# Side-chain changes in a minibinder against a TIGR02301 family protein

The target is a TIGR02301 family protein from Hyphomicrobiales.

Target sequence: MRRPQSAPPQQKQEPSREKAEPAPPVEPPPAPYEKDLLRLAEIMGSLALLRPICSAPDGPEWNRRMQVLLEAEGTTPGRRERLAGAYNKGYQAYALTYRVCTPSAQEASSRYVKEGELLARTIAGRYGG

Starting binder sequence: VNYDKILAIFFEAGLGFEKLKKMNEEEIRKEIREFLSNKDMSDEEKAKIEEEMLEIMKKKYLN

The two are predicted to dock like this:
């Protein structure tokens, strides 16, 4: 017989529900630049898949670069979760399509680096200073 | 927002490890200036970001 549980029927689940409960009808708007950061995280996730497939020297770096982003911009659990989710979405978008290094995979990888570059500069110009 | 870190990530990715390993400090600075030449930033912001990006690259590639 398990101890009737000093553990009450509801442990401390409430705080954890902020992620597991997709029910909120309205979410407060994020910071003005967060949509752009989420797109950057998504691009980084796609590159984390695409670069290693072709043995690019920076393949391992994309996961670490994302960790740097999470440490710098993931100031709340919710924001960190959204950034990590975007990264995973970008990674999964290519995980089944590109299993071997093809010219198409190399080309997509190059385009995403260029897209991320442009987006990063746009964010800096719009929200810099 | 840490613009310098975000910009450095994509600057490094676009140029590539093999190129960066062969460059000296002046060459890296020149590439950073071209990377930032987009007109979306003021000259003051560009100068500040250039120095921060250069420090990141020096630490990683030049010591």
């Amino acid at each position: 017989m398990r101890r009737p549980q000093s553990a009450p029927p509801q442990q401390k689940q409430e705080p954890s529900r902020e992620k597991a409960e997709p029910a909120p009808p309205v979410e407060p708007p994020p910071a003005p630049y967060e949509k752009d950061l989420l797109r950057l995280a998504e691009i980084m996730g796609s590159l984390a898949l695409l670069r290693p497939i072709c043995s690019a020297p920076d393949g391992p770096e994309w996961n670490r670069r994302m960790q740097v982003l999470l440490e710098a911009e993931g100031t709340t659990p919710g924001r960190r979760e959204r950034l990590a989710g975007a990264y995973n979405k970008g990674y999964q978008a290519y995980a089944l399509t590109y299993r071997v290094c093809t010219p198409s995979a190399q080309e997509a990888s190059s385009r995403y680096v260029k897209e991320g570059e442009l987006l990063a500069r746009t964010i800096a110009g719009r929200y810099g200073g | 927002v840490n613009y310098d870190k975000i910009l450095a990530i994509f600057f490094e990715a676009g140029l590539g490890f093999e190129k960066l390993k062969k460059m000296n400090e002046e060459e890296i600075r020149k590439e950073i200036r071209e990377f930032l030449s987009n007109k979306d930033m003021s000259d003051e912001e560009k100068a500040k970001i250039e120095e921060e990006m250069l420090e990141i690259m020096k630490k990683k590639y030049l010591n």

All structures and binding effects described here are computed predictions, and experiments might show otherwise.

## 1. Design Y3K

All told, the Y3K variant is predicted to bind the target more strongly than the starting binder. In helix 1, Tyr3 lies against target Ile123, Ala124, Tyr127 and Gly128, hydrogen bonding to the backbone of Tyr127 and Gly128. Lys3 gives up Ile123 and bonds to the backbone of Ala124 and Tyr127. A flexible chain ending in a positive charge may suit the carbonyls exposed where this target helix ends. The variant becomes the working design.

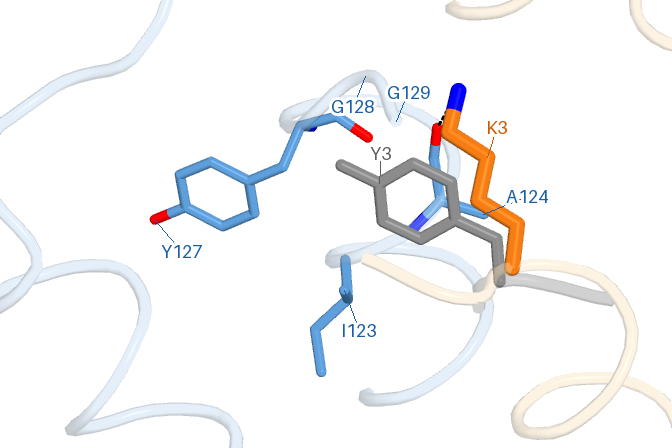
Y3K beside target Ile123, Ala124, Tyr127 and Gly128, with the old side chain in gray, the new one in orange and target residues in blue. Throughout, dashed lines are the polar contacts of just the one model drawn; the description keeps to bonds found in a majority of the models.

## 2. Design K39T

With K39T in place, the binder is expected to bind the target better. Lys39, in a binder loop, has no lasting contact with the target, whereas Thr39 rests against target Arg121, as binder Asn38 now also does. A shorter, uncharged side chain probably lets this segment approach the arginine more easily. The change is kept.

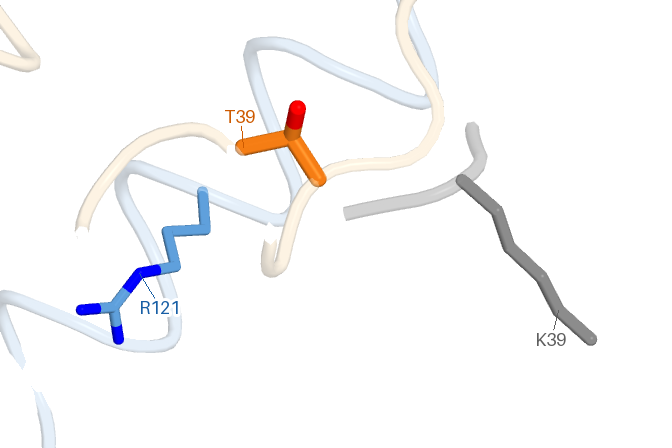
K39T beside target Arg121, with the old binder superimposed on the new pose.

## 3. Design K3R, D40E

Once K3R and D40E are made, the modelled interaction remains about as strong as in the working design. Binder Arg3 still touches target Ala124 and Gly128 but lacks the lysine's backbone hydrogen bonds. In the binder loop, Glu40 only grazes target Gly125, against which Asp40 sits. These lost contacts carry no evident cost, and neither change is kept.

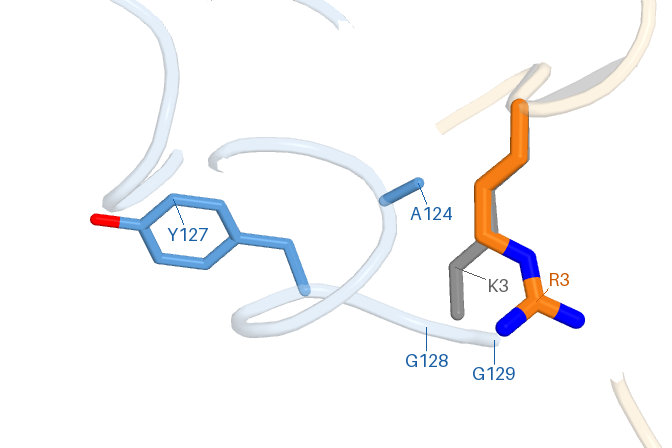
K3R beside target Ala124, Tyr127, Gly128 and Gly129.

## 4. Design T39Y

T39Y renders the binder far less potent in predicted binding. Like threonine, Tyr39 contacts target Arg121. Elsewhere, binder Lys3 loses its backbone bonds to target Ala124 and Tyr127, and binder Ile6 leaves target Leu40, although binder Glu12 gains packing against target Arg65. The bulky ring may shift how helix 1 is seated. Thr39 stays.

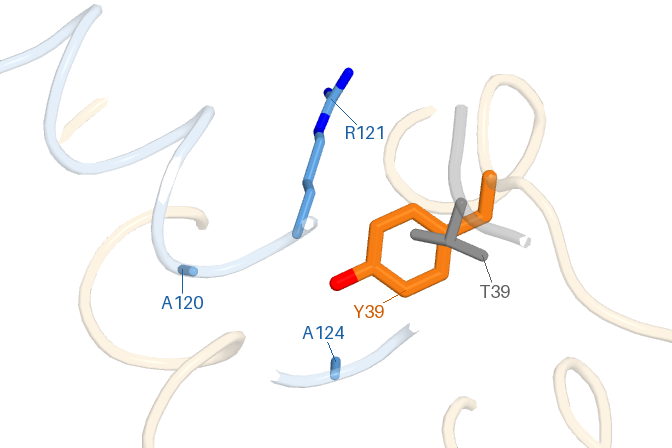
T39Y beside target Ala120, Arg121 and Ala124.

## 5. Design F10R, E12Y, G14R

Applied to the working design, F10R, E12Y and G14R are predicted to disfavor binding heavily. All lie in helix 1. Beforehand, Phe10 nestles among target Leu40, Ile43, Met44, Trp62, Gly116, Glu117 and Ala120, Glu12 forms a salt bridge with target Arg65, and Gly14 brushes target Val113 and Glu117. The variant cannot be placed reliably, so its contacts are unknown. Burying a charge in the largely nonpolar pocket is a likely cost, though the other changes may contribute. None is retained.

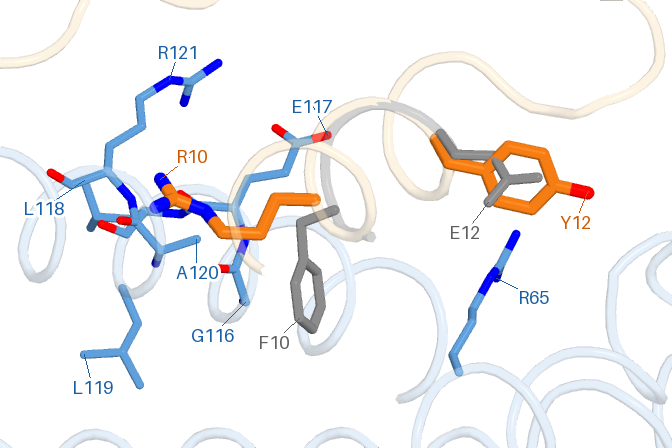
F10R and E12Y near target Arg65 and Gly116 through Arg121, with the variant superimposed on the earlier design's pose.

## 6. Design F17I, N38E

The computed outcome of F17I and N38E for engagement of the target is an improvement. In helix 2, Ile17 keeps the phenylalanine's contacts with target Asp58 and Glu61, while contact with target Pro57 passes to binder Glu18. In helix 3, Glu38 adds a salt bridge to the packing that Asn38 makes with target Arg121. Charge pairing is an attractive explanation, but its effect cannot be separated from that of F17I. Both changes enter the working design.

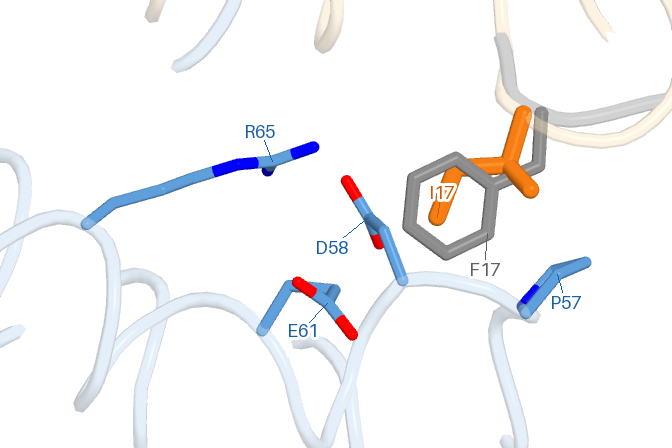
F17I beside target Pro57, Asp58, Glu61 and Arg65.

## 7. Design K5I, F10M, L20T

Overall, the variant with K5I, F10M and L20T is predicted to bind about as well as the working design. In helix 1, Ile5 meets target Ala72, where Lys5 meets Val68. Binder Met10 fills much of the phenylalanine's pocket, losing target Ile43 and Met44 but reaching Val113. Position 20, in helix 2, has no stable target contact with either side chain. Binder Ile6 also trades target Leu40 for Glu73, and binder Ile9 leaves target Met44. The effects may be small or may cancel, and the changes are set aside.

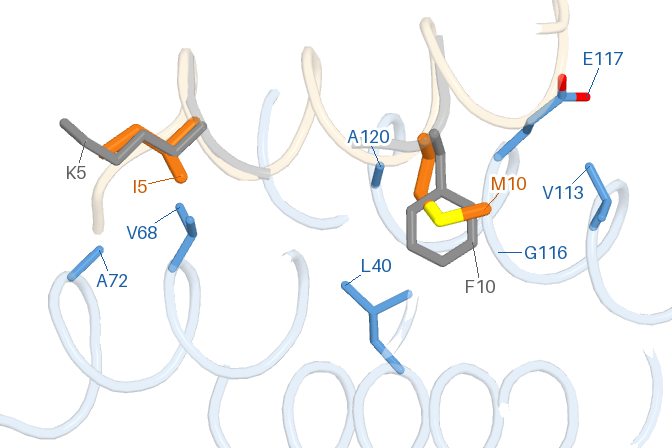
F10M and K5I among target Leu40, Val68, Ala72, Val113 and Ala120.

## 8. Design I9R, E45L

With I9R and E45L in place, the binder is expected to bind far worse. Ile9, in helix 1, lies against target Met44 and Arg65, while Glu45, in helix 4, only skims target Gly128 and Gly129. No dependable bound arrangement emerges for the variant. Arginine at position 9 would replace a nonpolar contact with a positive charge beside target Arg65, making it the likelier cause, although it is not tested alone. The working design is unchanged.

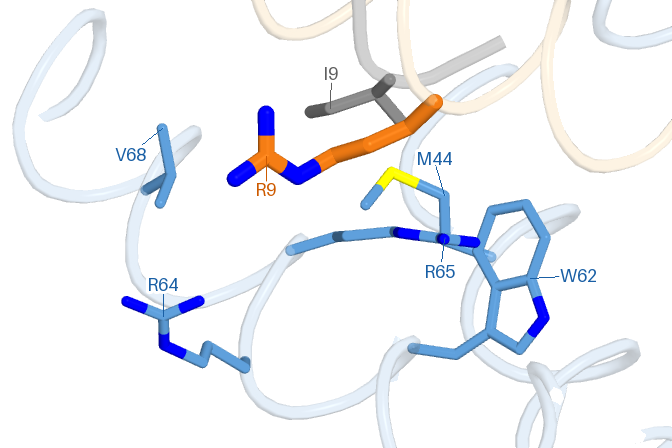
I9R beside target Met44, Trp62, Arg64, Arg65 and Val68.

## 9. Design T39W

Once T39W is made, the predicted interaction is severely undermined. Locally, Trp39 does more than threonine: it hydrogen bonds to the backbone of target Arg121 and extends its packing to Ala124 and Gly125. However, binder Lys3 loses its bond to target Ala124, binder Met41 loses contact with that same residue, and binder Ile6 moves from target Leu40 to Glu73. As with tyrosine, a large ring seems to unsettle the surrounding interface, outweighing the local gains. Thr39 remains.

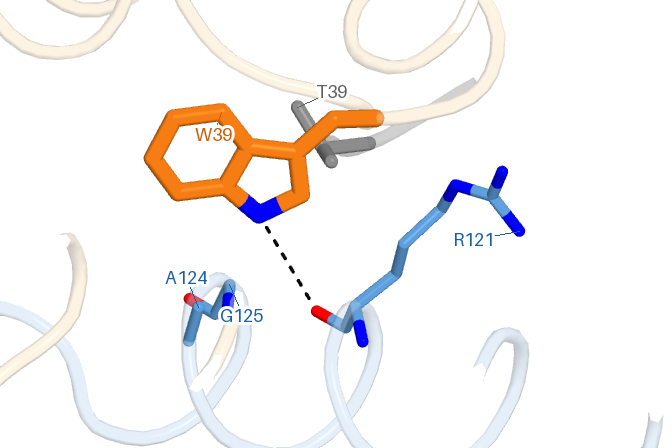
T39W beside target Arg121, Ala124 and Gly125.

## 10. Design E12R

E12R leaves the binder with a much lower predicted affinity. Binder Glu12 lies along target Arg65 and forms a salt bridge with it, whereas Arg12 scarcely reaches it. Binder Ile6 and Ile17 lose target Leu40 and Asp58, respectively, and the backbone hydrogen bond between binder Phe35 and target Arg121 disappears. Turning attraction into repulsion probably accounts for this wider loosening. Glu12 is retained.

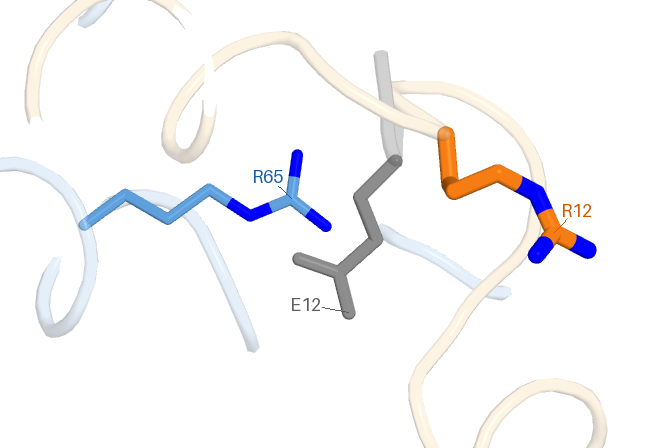
E12R beside target Arg65.

## 11. Design F10V, E12D, E45W

Introduced together, F10V, E12D and E45W strongly disfavor modelled binding. Binder Val10 touches target Gly116, Glu117 and Ala120 but falls short of Leu40, Ile43, Met44 and Trp62. Binder Asp12 keeps the salt bridge to target Arg65 without the glutamate's packing, and binder Trp45 finds no steady partner. Binder Lys5 gains target Ala72, while binder Ile6 exchanges target Leu40 and Leu69 for Glu73. An underfilled pocket around position 10 is a reasonable inference, though no change is isolated. All are dropped.

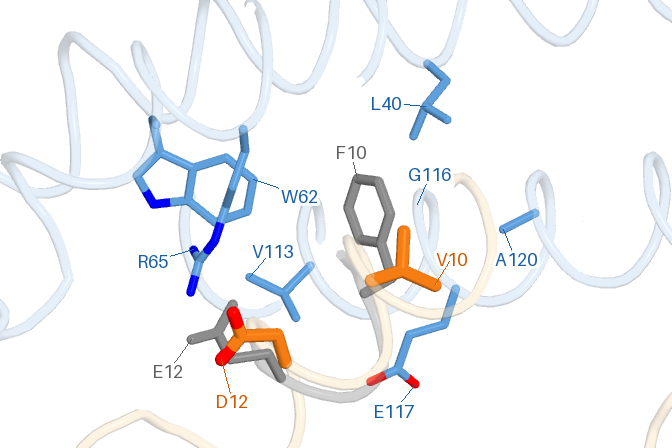
F10V and E12D among target Leu40, Trp62, Arg65, Gly116, Glu117 and Ala120.

## 12. Design F10M, G14A, E38K

The net result of F10M, G14A and E38K is essentially no change in predicted engagement. Binder Met10 again swaps target Ile43 and Met44 for Val113, and binder Ile6 shifts from target Leu40 to Glu73. Binder Ala14 sits more firmly against target Glu117 than glycine does. Binder Lys38 still touches target Arg121 but replaces the salt bridge with a like charge, and binder Lys60 comes near target Arg64. Either the bridge at position 38 matters little or another change compensates for its loss. The working design stands.

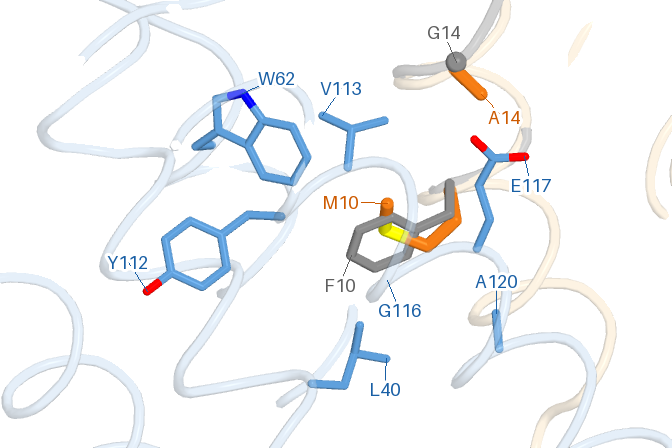
F10M and G14A among target Leu40, Trp62, Tyr112, Val113 and Glu117.

## 13. Design F10M

All told, the F10M variant is computed to bind the target about as strongly as the working design. Met10 loses target Ile43 and Met44 and gains Val113, but unlike valine it still reaches Leu40 and Trp62. Nonpolar length therefore seems to matter more than aromaticity. Binder Ile9 gains target Val68, and binder Ile6 again trades target Leu40 for Glu73, suggesting that this loss alone cannot explain the large declines in other designs. Phe10 stays.

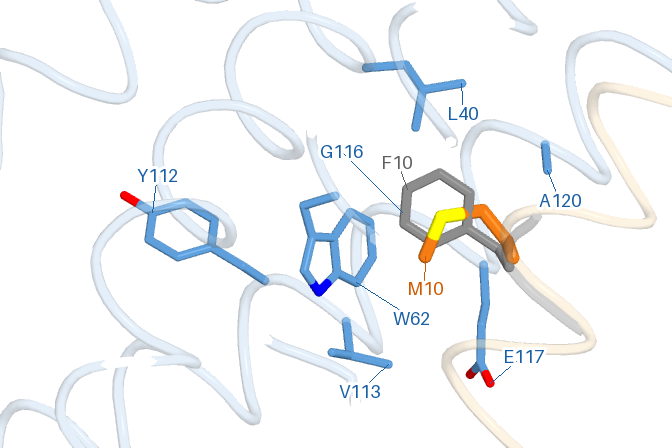
F10M among target Leu40, Trp62, Val113, Gly116, Glu117 and Ala120.

## 14. Design A13S

With A13S in place, the binder is expected to bind the target worse. Both side chains at this helix 1 position rest against target Trp62, and the only contact lost is between binder Phe10 and target Ile43. The contacts explain little here, but a hydroxyl may be costlier than a plain methyl group to shield from water against the indole ring. Ala13 is kept.

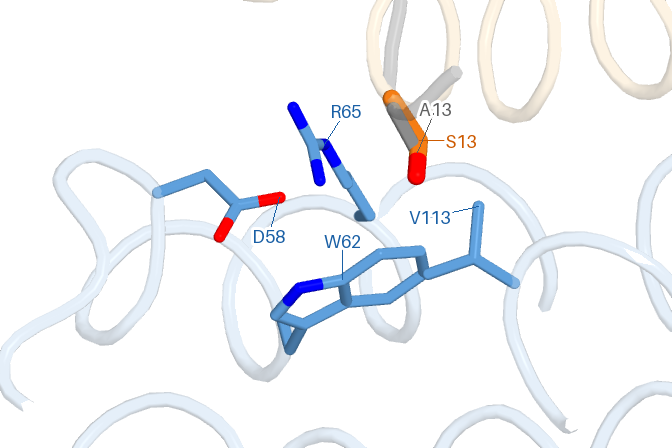
A13S beside target Asp58, Trp62, Arg65 and Val113.

## 15. Design K5I, E18L, D40Q

Once K5I, E18L and D40Q are made, the predicted interaction is strengthened. Binder Ile5 spans target Val68 and Ala72, where lysine meets only Val68. Binder Leu18 retains the glutamate's contact with target Pro57, which binder Ile17 now also reaches. Binder Gln40, like aspartate, hardly touches target Gly125, and binder Ile6 loses target Leu69. Better nonpolar coverage may explain the gain, as may removing a negative charge from the vicinity of target Asp58. No single change can be credited, and all are carried forward.

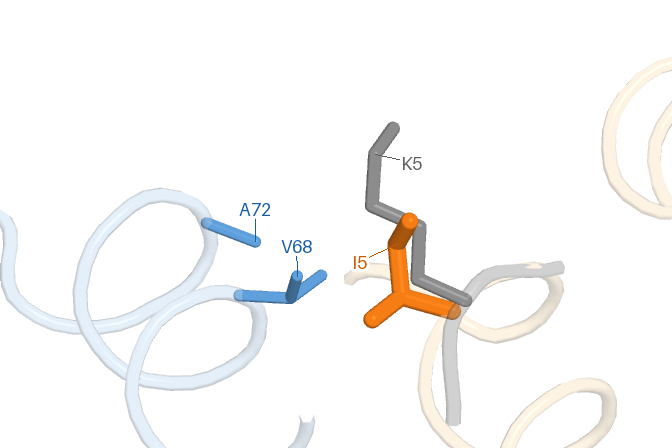
K5I beside target Val68 and Ala72.

## 16. Design L7E, F35E, M41H

L7E, F35E and M41H render the binder far less potent in modelled binding. In the working design, Leu7 of helix 1 covers target Ala120, Arg121 and Ala124. Phe35 of helix 3 lies against target Glu117 and Arg121, with a backbone hydrogen bond to the latter, and loop residue Met41 meets target Ala124. The variant's placement is too uncertain to assign contacts. Making this nonpolar cluster charged and polar probably spoils its fit to the target helix and may also destabilize the binder. The changes are discarded.

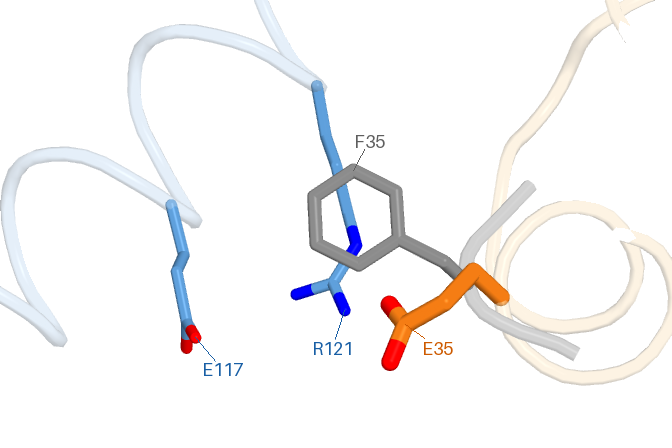
F35E near target Glu117 and Arg121, with the variant superimposed on the earlier design's pose.

## The resulting binder and the target's preferences

The best design overall is design 15, which carries Y3K, K5I, F17I, E18L, N38E, K39T and D40Q. It is predicted to bind far better than the starting binder, and its interface is modelled with confidence.

Final binder sequence: VNKDIILAIFFEAGLGILKLKKMNEEEIRKEIREFLSETQMSDEEKAKIEEEMLEIMKKKYLN

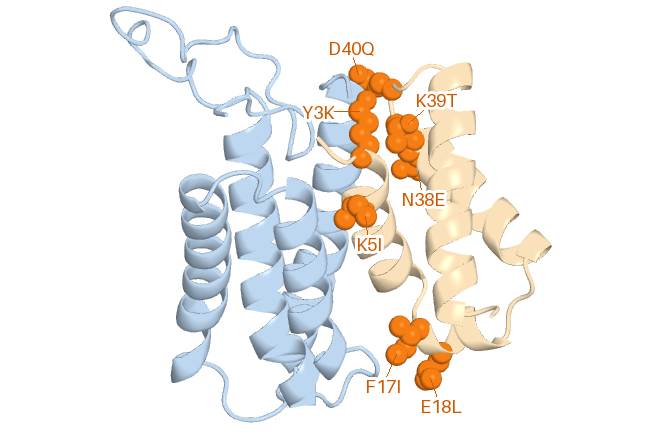
The whole final complex, with the target in pale blue, the binder in pale orange and side chains that differ from the start as orange spheres.

The predictions favor an interface carried by the nonpolar face of binder helix 1. Position 10 suits phenylalanine or methionine, long enough to reach target Leu40 and Trp62, and position 13 prefers alanine to serine. Alongside this face, glutamate at position 12 pairs with target Arg65, and lysine at position 3 is favored over tyrosine near the target's C-terminus. In the binder loop beside target Arg121, position 39 suits a compact threonine.

Evidence from combined changes is less specific, but it supports hydrophobic residues at binder positions 7, 9, 35 and 41. It is also consistent with aliphatic residues at positions 5, 17 and 18 and with glutamate at 38, although that salt bridge may be dispensable. The predictions weigh against charges within the nonpolar face, a short side chain at position 10, a positive charge at position 12 and large aromatic rings at position 39.